An arginine in a surface loop, with hydrophobic and acidic side chains nearby, marks this site on the target, a DUF7007 domain-containing protein from Bacillota. The binder is a 125-residue nanobody, numbered sequentially along its chain. However plausible they seem, all structures and binding effects here are computed, not measured.

Target sequence: MYQQPEQSPWGKVQTCDVLCPGVFLVSTASHGGTMVAKDMAAVLSPAAIKCGFRHSGFLCFEEDTQEDVALRELLDKKLLAVPDRIKDKAAFEENINKSLREHNPDYWRVRQAGLEKTPARQTVPIHNAER

Starting binder: QVQLVESGGGVVQTGDSLMLSCTVSGHVSDKYAVGWFRQTPRKQREFVAAIWWGSGITIYGNSVKGRFTVSRDNAKNMVYLRMNSLKPEDTAVYFCAVLRLRPFMPNLADGVKYWGQGTQVTVSS

In silico complex, binder last:
């Protein structure tokens, strides 16, 4: 479906793992990051897109300071789940959130503002309907 | 530069508990984790457990899930591996490692930057 990248902003791709369709975790001799195919990049929020950079038709997130933006987006959109081998899933997500506050504060502020404007929704069905 | 020194290995009986320690000398960035791998003579190094240096989040290998616990003491720059309900299959050389932890990737050893020298654990029948 999506073609895997052979080159990256960090050099020739040595390893490439598919995180989900159109999202590639890549490493090179010296560095790495997350590369998002053009069609999948359109799914990401505008604030997330601003945190990355474009290279050869991919939206790229550098592994040290930008990659957690991509992870936060995928988790929020239910395109990815925290794997069962993570003992404390809530703490894993908070580690991502801590990284975002530190390295991508504009993204974090926009995300949080968007959550504040979205009213809480009741789940359907509601179990205790008799109340 | 980071140096890793393991201790606490030894010979124990099936069902026993044992605690390994790793002294971490040098600076470890919050983006890295300190963890444990193990190796038997005929096999590749197997991921055992790790903890992110900044957040304290833990991750475990499938073969040790529920039996082993990784923890750290920030004041002493130490990481521990508590091993409960030990089995002969746990016999191995245990290595401390500093790694970039990518829990969505299948091979965690690819992220290792520094290895310790190893400590032997032997579990008798």
């Amino acid at each position: 479906m999506y073609q895997q990248p052979e080159q990256s902003p960090w050099g020739k791709v040595q390893t490439c793992d598919v995180l989900c369709p159109g999202v590639f975790l890549v490493s090179t001799a010296s560095h790495g990051g997350t590369m998002v195919a053009k069609d999948m990049a359109a799914v990401l929020s505008p604030a997330a897109i601003k945190c990355g950079f474009r290279h050869s038709g991919f939206l790229c997130f550098e592994e040290d300071t930008q990659e957690d933006v991509a992870l936060r987006e995928l988790l929020d959109k239910k395109l990815l789940a925290v794997p069962d081998r993570i003992k404390d899933k809530a703490a894993f997500e908070e580690n991502i959130n801590k990284s975002l506050r530190e390295h991508n504060p504009d993204y974090w502020r926009v995300r949080q503002a968007g959550l504040e404007k979205t009213p809480a929704r009741q789940t359907v069905p509601i179990h205790n309907a008799e109340r | 530069q980071v140096q890793l020194v393991e201790s606490g290995g030894g010979v124990v009986q099936t069902g026993d508990s044992l605690m390994l320690s790793c002294t971490v000398s040098g600076h470890v960035s919050d983006k890295y984790a300190v963890g444990w791998f193990r190796q038997t003579p005929r096999k590749q190094r197997e991921f055992v457990a790790a903890i992110w240096w900044g957040s304290g989040i833990t991750i475990y290998g499938n073969s040790v899930k529920g039996r082993f616990t990784v923890s750290r003491d920030n004041a002493k720059n130490m990481v521990y591996l508590r091993m409960n309900s030990l089995k002969p299959e746990d016999t191995a050389v245990y290595f401390c490692a500093v790694l970039r932890l990518r829990p969505f990737m299948p091979n965690l050893a690819d992220g290792v930057k520094y290895w310790g020298q190893g400590t032997q654990v032997t579990v008798s029948s």

At the start, the binder's CDR2 and CDR3 loops meet that arginine, Arg85, and the target's Ile86 and Phe92. CDR3 also forms salt bridges with the target's Glu63, Asp64 and Glu67. Each round mutates the best design so far and is judged against it.

Can a variant with Trp52Thr and Met105Asn out-bind the starting design?

Prediction: No, it falls short. In CDR2, small Thr52 loses the tryptophan's contact with target Phe92. In CDR3, Asn105 gains a hydrogen bond to target Asp17, but the binder shifts and its Arg102 loses a salt bridge to target Glu63. Neither mutation can be blamed alone.

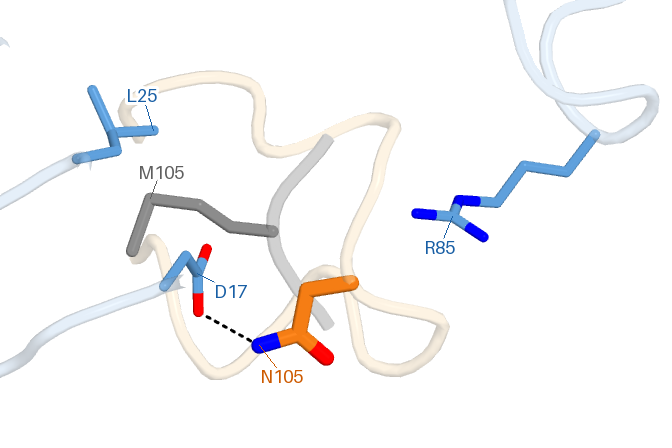
Met105Asn beside target Asp17 and Arg85, with the old side chain gray, the new one orange and target residues blue. Only one of the repeated predictions is pictured each time, with dashes for its possible hydrogen bonds; a bond that most other predictions lack is treated as absent in the text.

Would Pro103Tyr compromise the binder's hold on the target?

Prediction: Unlikely; the hold probably stays the same. Like proline, tyrosine at this CDR3 position rests against target Ile86 and Phe92 and keeps a backbone hydrogen bond to Arg85. Either ring seems to suit this hydrophobic surface, and proline stays.

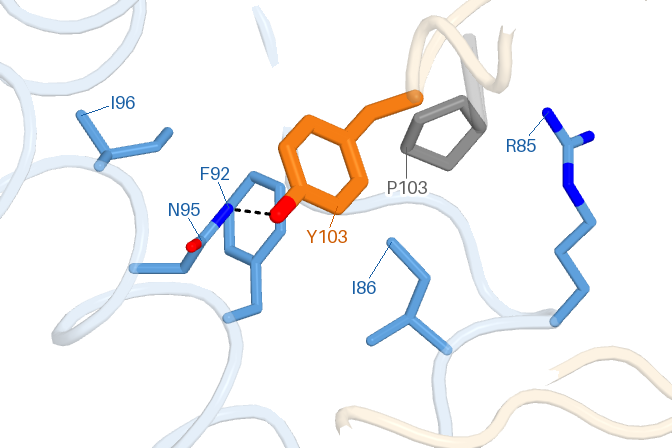
Pro103Tyr with target Arg85, Ile86 and Phe92.

How do Pro103Asp, Phe104Ile and Met105Asp rate as a combined change to CDR3?

Prediction: Harmful, most likely. Asp103 forms a salt bridge with target Arg85 but leaves Ile86 and Phe92. Phe104 fitted a pocket of target Leu19, Leu71, Leu80 and Pro83, of which isoleucine retains only Leu19. Asp105 probably adds repulsion, placing its negative charge near target Asp17.

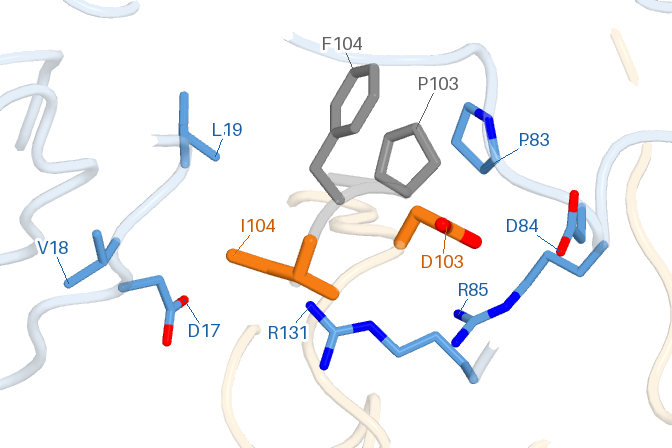
Phe104Ile and Pro103Asp with target Leu19, Pro83 and Arg85.

Does Pro106Ile help or hurt?

Prediction: Neither. This CDR3 proline only grazes target Asp17, while isoleucine makes a backbone hydrogen bond to target Arg85. Lost contacts with target Glu63 and Leu71 may offset that gain, and the mutation is not kept.

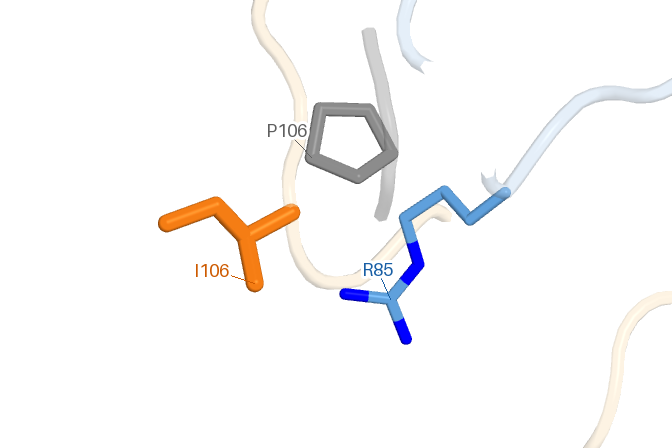
Pro106Ile near target Arg85, with the old binder laid onto the new pose.

Could Trp52Ser and Pro103Glu cost the binder some grip?

Prediction: Yes, the grip loosens. Glu103 preserves proline's contacts, though it brings a charge to a hydrophobic surface. Ser52 no longer reaches target Phe92. Either change could account for the loss.

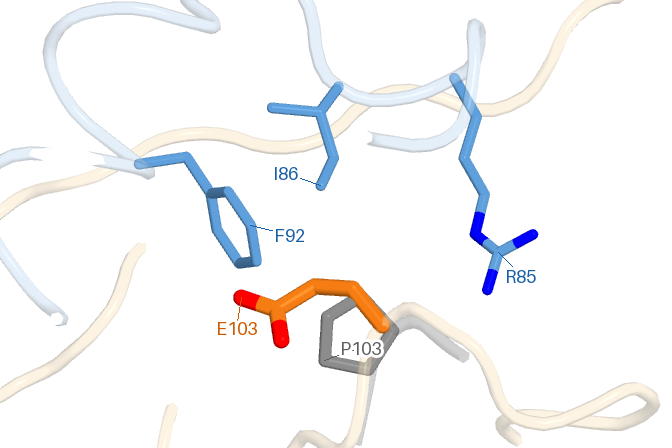
Pro103Glu with target Arg85, Ile86 and Phe92.

Can the Ile59Gln variant out-bind the best design so far?

Prediction: No, it falls short. Ile59 in CDR2 lies against target Arg85 and Ile86, whereas glutamine just brushes Ile86. A polar amide appears to be a poor substitute for that nonpolar packing.

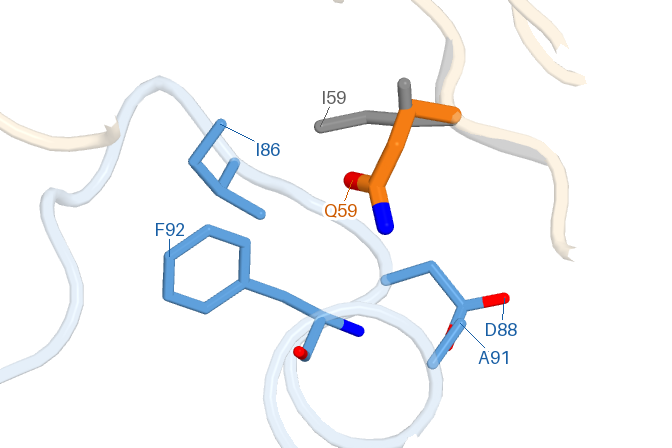
Ile59Gln near target Ile86 and Phe92, with the old binder laid onto the new pose.

Would Thr58Arg with Arg100Lys compromise the hold?

Prediction: Unlikely; it probably stays the same. In CDR2, Thr58 hardly meets target Lys87, and arginine finds no lasting partner. In CDR3, Lys100 trades arginine's bonds to target Glu63 and Asp64 for a salt bridge with Glu67, so positive charge still meets the acidic patch. The starting design stays.

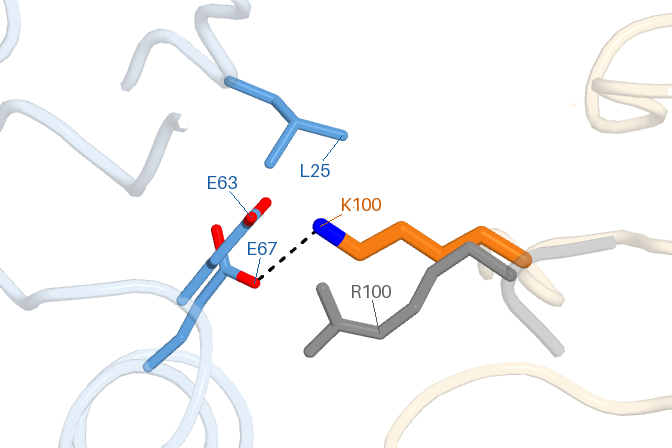
Arg100Lys near target Glu63 and Glu67, with the old binder laid onto the new pose.

How does Pro106Lys rate as a change to binding?

Prediction: Beneficial, most likely. Lysine settles against target Asp17 and makes a backbone hydrogen bond to it, while binder Arg102 gains hydrogen bonds to target Val26, Ser27 and Gly33. Replacing proline frees a backbone NH, but isoleucine did that without benefit, so positive charge near Asp17 may matter too. Lys106 is carried forward.

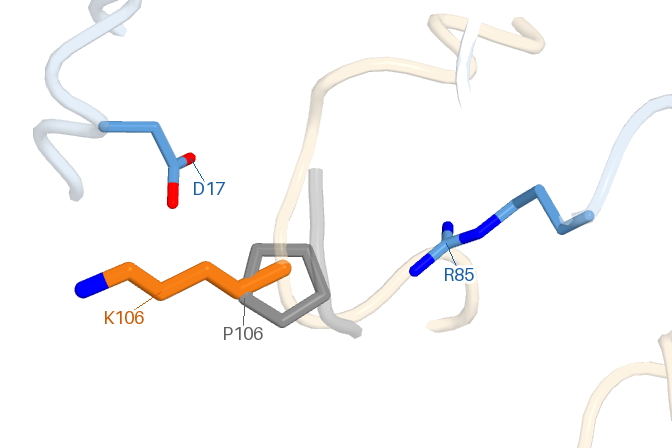
Pro106Lys with target Asp17 and Arg85.

Does Pro103Asp, on its own, help or hurt?

Prediction: It hurts. Aspartate makes a backbone hydrogen bond to target Arg85 and still touches Phe92, but gives up Ile86. Binder Trp52 and Tyr60 also lose packing contacts. A carboxylate, which prefers water, seems ill suited here.

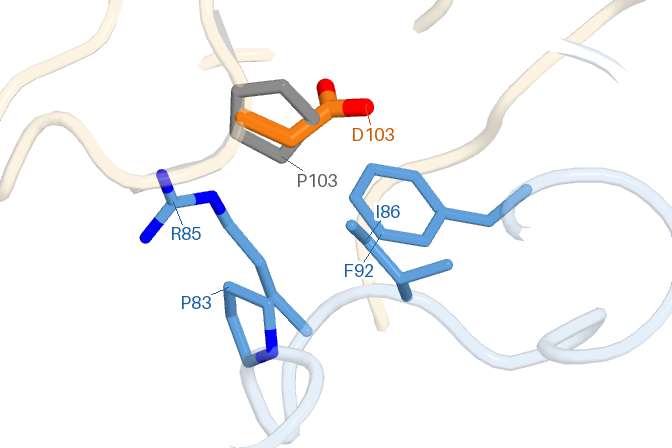
Pro103Asp with target Arg85, Ile86 and Phe92.

Could Ala33Gly, Arg100Lys and Phe104Tyr cost the binder some grip?

Prediction: No, the grip tightens greatly. Tyr104 stays in the hydrophobic pocket and adds a hydrogen bond to the backbone of target Ala81, presumably through its hydroxyl. Lys100 forms salt bridges with both target Glu63 and Asp64, where arginine bridged only Asp64. Position 33 in CDR1 has no stable target contact before or after. Tyrosine is a tempting explanation, but this round does not isolate it. All three mutations are carried forward.

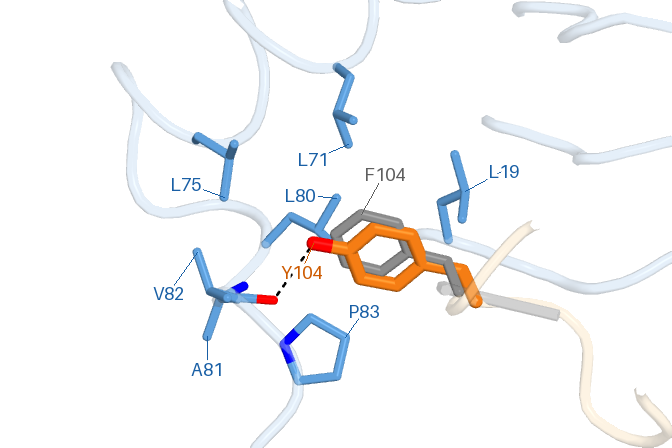
Phe104Tyr among target Leu19, Leu71, Leu80, Ala81 and Pro83.

Can a variant with Ser55Asn, Thr58Ser and Ile59Arg out-bind the best design so far?

Prediction: No, it falls far short. Arg59 loses isoleucine's contact with target Ile86 and sits close to target Arg85, probably repelling it. Ser58 drops the backbone hydrogen bond that threonine now makes with target Lys87. Position 55 only skims target Asn95 either way, and binder Trp52, Ile57 and Pro103 all lose some packing.

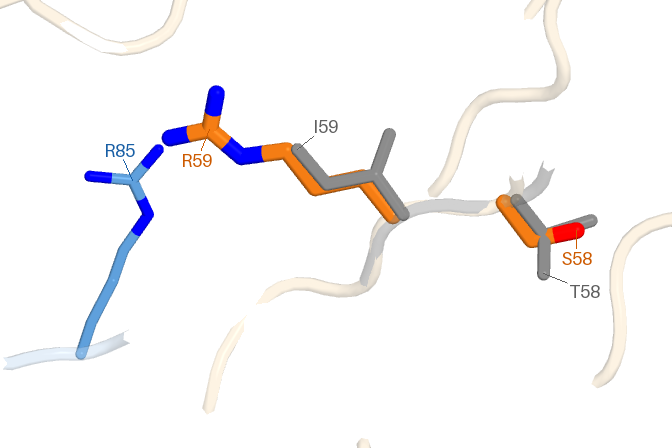
Ile59Arg and Thr58Ser near target Arg85, with the old binder laid onto the new pose.

Would Met105Arg with Ala109Glu compromise the hold?

Prediction: Unlikely; the hold would probably tighten. Methionine makes only glancing contacts here. Arg105 lies against target Asp17, hydrogen-bonds to Ser27 and makes a backbone hydrogen bond to Arg85. A long, positive side chain plausibly suits this acidic, polar spot. Position 109 in CDR3 has no steady partner either way, though an indirect effect is possible. Both mutations are carried forward.

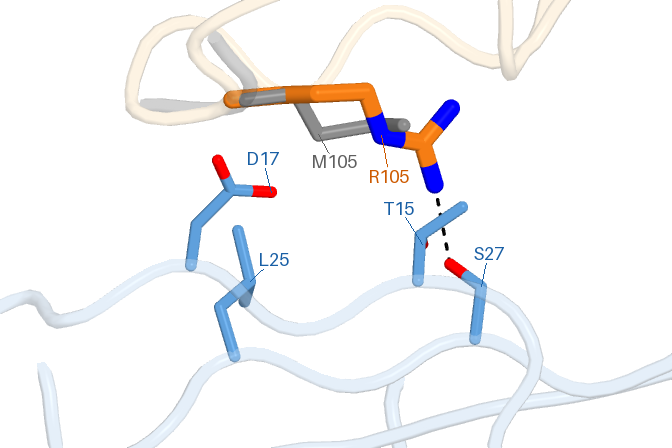
Met105Arg with target Thr15, Asp17, Leu25 and Ser27.

How do Lys106Phe and Leu108Phe rate together?

Prediction: Harmful, most likely. Both CDR3 positions keep their contacts, with target Asp17 and Arg85 respectively, so these explain little. The cost may lie in removing positive charge near Asp17, or in contacts lost elsewhere with target Asp84, Ile86 and Lys87.

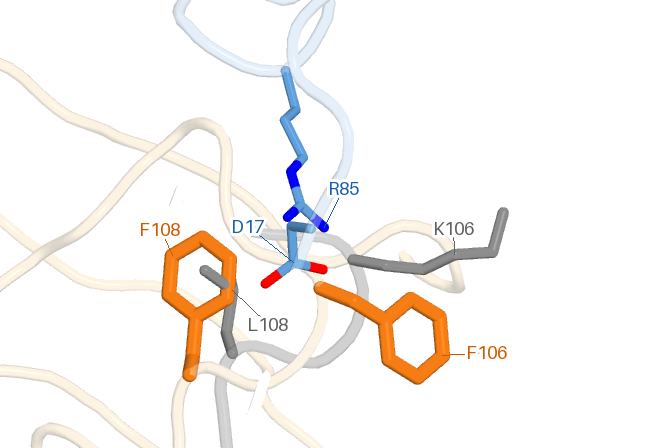
Lys106Phe and Leu108Phe with target Asp17 and Arg85.

Does Tyr104Val help or hurt?

Prediction: It hurts badly. Valine still touches target Leu19 and Pro83, but loses Leu71, Leu80, Phe92 and the hydrogen bond to Ala81. It is apparently too short to fill the pocket.

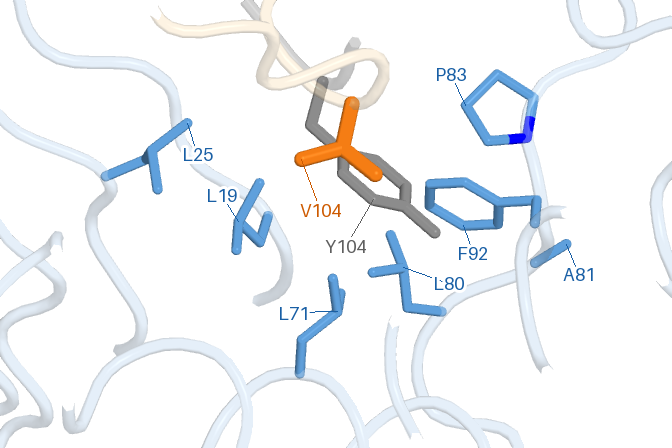
Tyr104Val among target Leu19, Leu71, Leu80, Ala81, Pro83 and Phe92.

Could Thr58Asp, Tyr104Met and Lys106Ser cost the binder some grip?

Prediction: Yes, the grip loosens. Methionine keeps much of tyrosine's packing but misses target Leu71 and the bond to Ala81. Ser106 adds a hydrogen bond to target Asp17 while giving up the positive charge. Asp58 keeps the backbone bond to target Lys87 and adds packing there. The separate effects cannot be untangled.

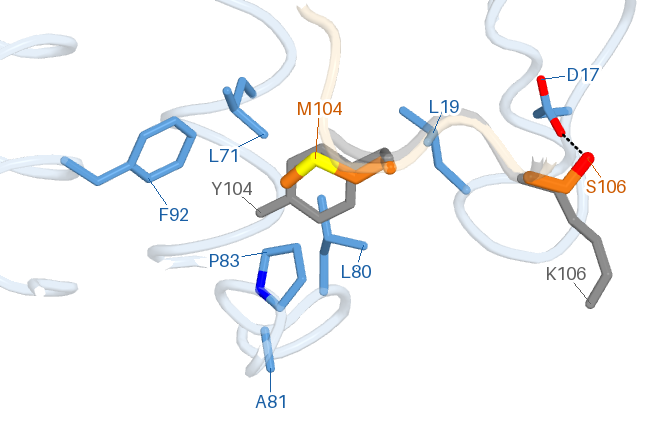
Tyr104Met and Lys106Ser with target Asp17, Leu19, Leu71 and Ala81.

Can the Pro103Asn variant out-bind the best design so far?

Prediction: No, it falls far short. Asparagine retains the backbone bond to target Arg85 but leaves Ile86 and Phe92. The binder shifts and CDR2 sheds contacts, which new salt bridges to target Asp68 apparently cannot make up for. Since tyrosine was tolerated earlier, hydrophobic packing may matter more here than proline's rigidity.

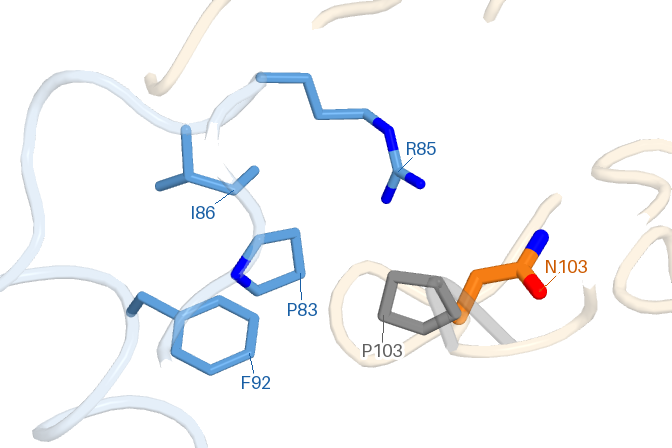
Pro103Asn with target Pro83, Arg85, Ile86 and Phe92.

Would Arg105Leu compromise the hold?

Prediction: Yes, it likely would. Leucine meets target Leu25 and keeps the backbone bond to Arg85, but loses the contacts with target Asp17 and Ser27. Nonpolar packing seems unable to replace arginine's charge and hydrogen bonding, so Arg105 stays.

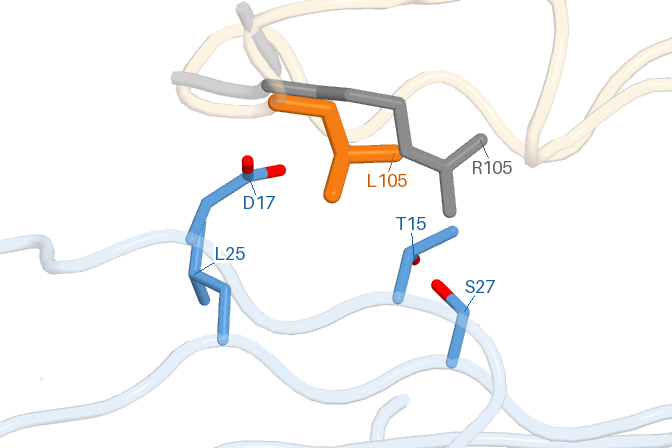
Arg105Leu with target Thr15, Asp17, Leu25 and Ser27.

The best design overall carries Ala33Gly, Arg100Lys, Phe104Tyr, Met105Arg, Pro106Lys and Ala109Glu. It is predicted to bind far better than the start, and its interface is modelled with confidence.

Final binder: QVQLVESGGGVVQTGDSLMLSCTVSGHVSDKYGVGWFRQTPRKQREFVAAIWWGSGITIYGNSVKGRFTVSRDNAKNMVYLRMNSLKPEDTAVYFCAVLKLRPYRKNLEDGVKYWGQGTQVTVSS

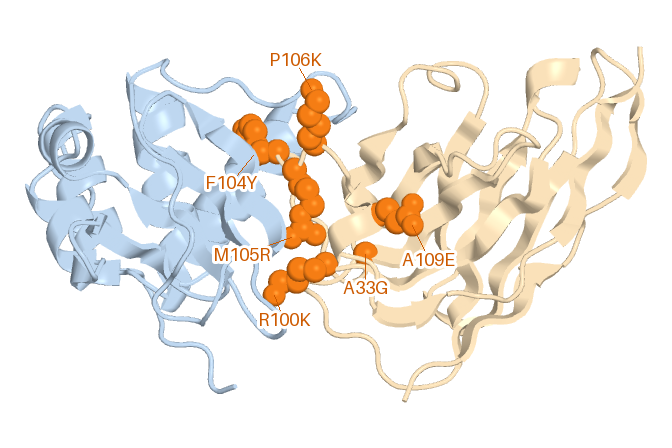
The final complex, with the target pale blue, the binder pale orange and side chains that differ from the start as orange spheres.

The predictions favor a binder whose CDR3 has a hydrophobic center flanked by positive charge. Position 104 does best with an aromatic ring in the target's leucine-lined pocket, with tyrosine also bonding to Ala81. Position 103 suits proline or another ring that covers target Ile86 and Phe92. On one side, binder Lys100 and Arg102 pair with the target's Glu63, Asp64 and Glu67; on the other, binder Arg105 and Lys106 meet target Asp17.

In and beside CDR2, the predictions favor keeping hydrophobic Trp52, Ile57 and Ile59, along with the backbone bonds from Thr58 and Tyr60 to target Lys87 and Arg85. They disfavor small polar residues at binder position 103, a short side chain at 104, leucine or an acid at 105, and a polar or positive residue at 59, next to the target's Arg85.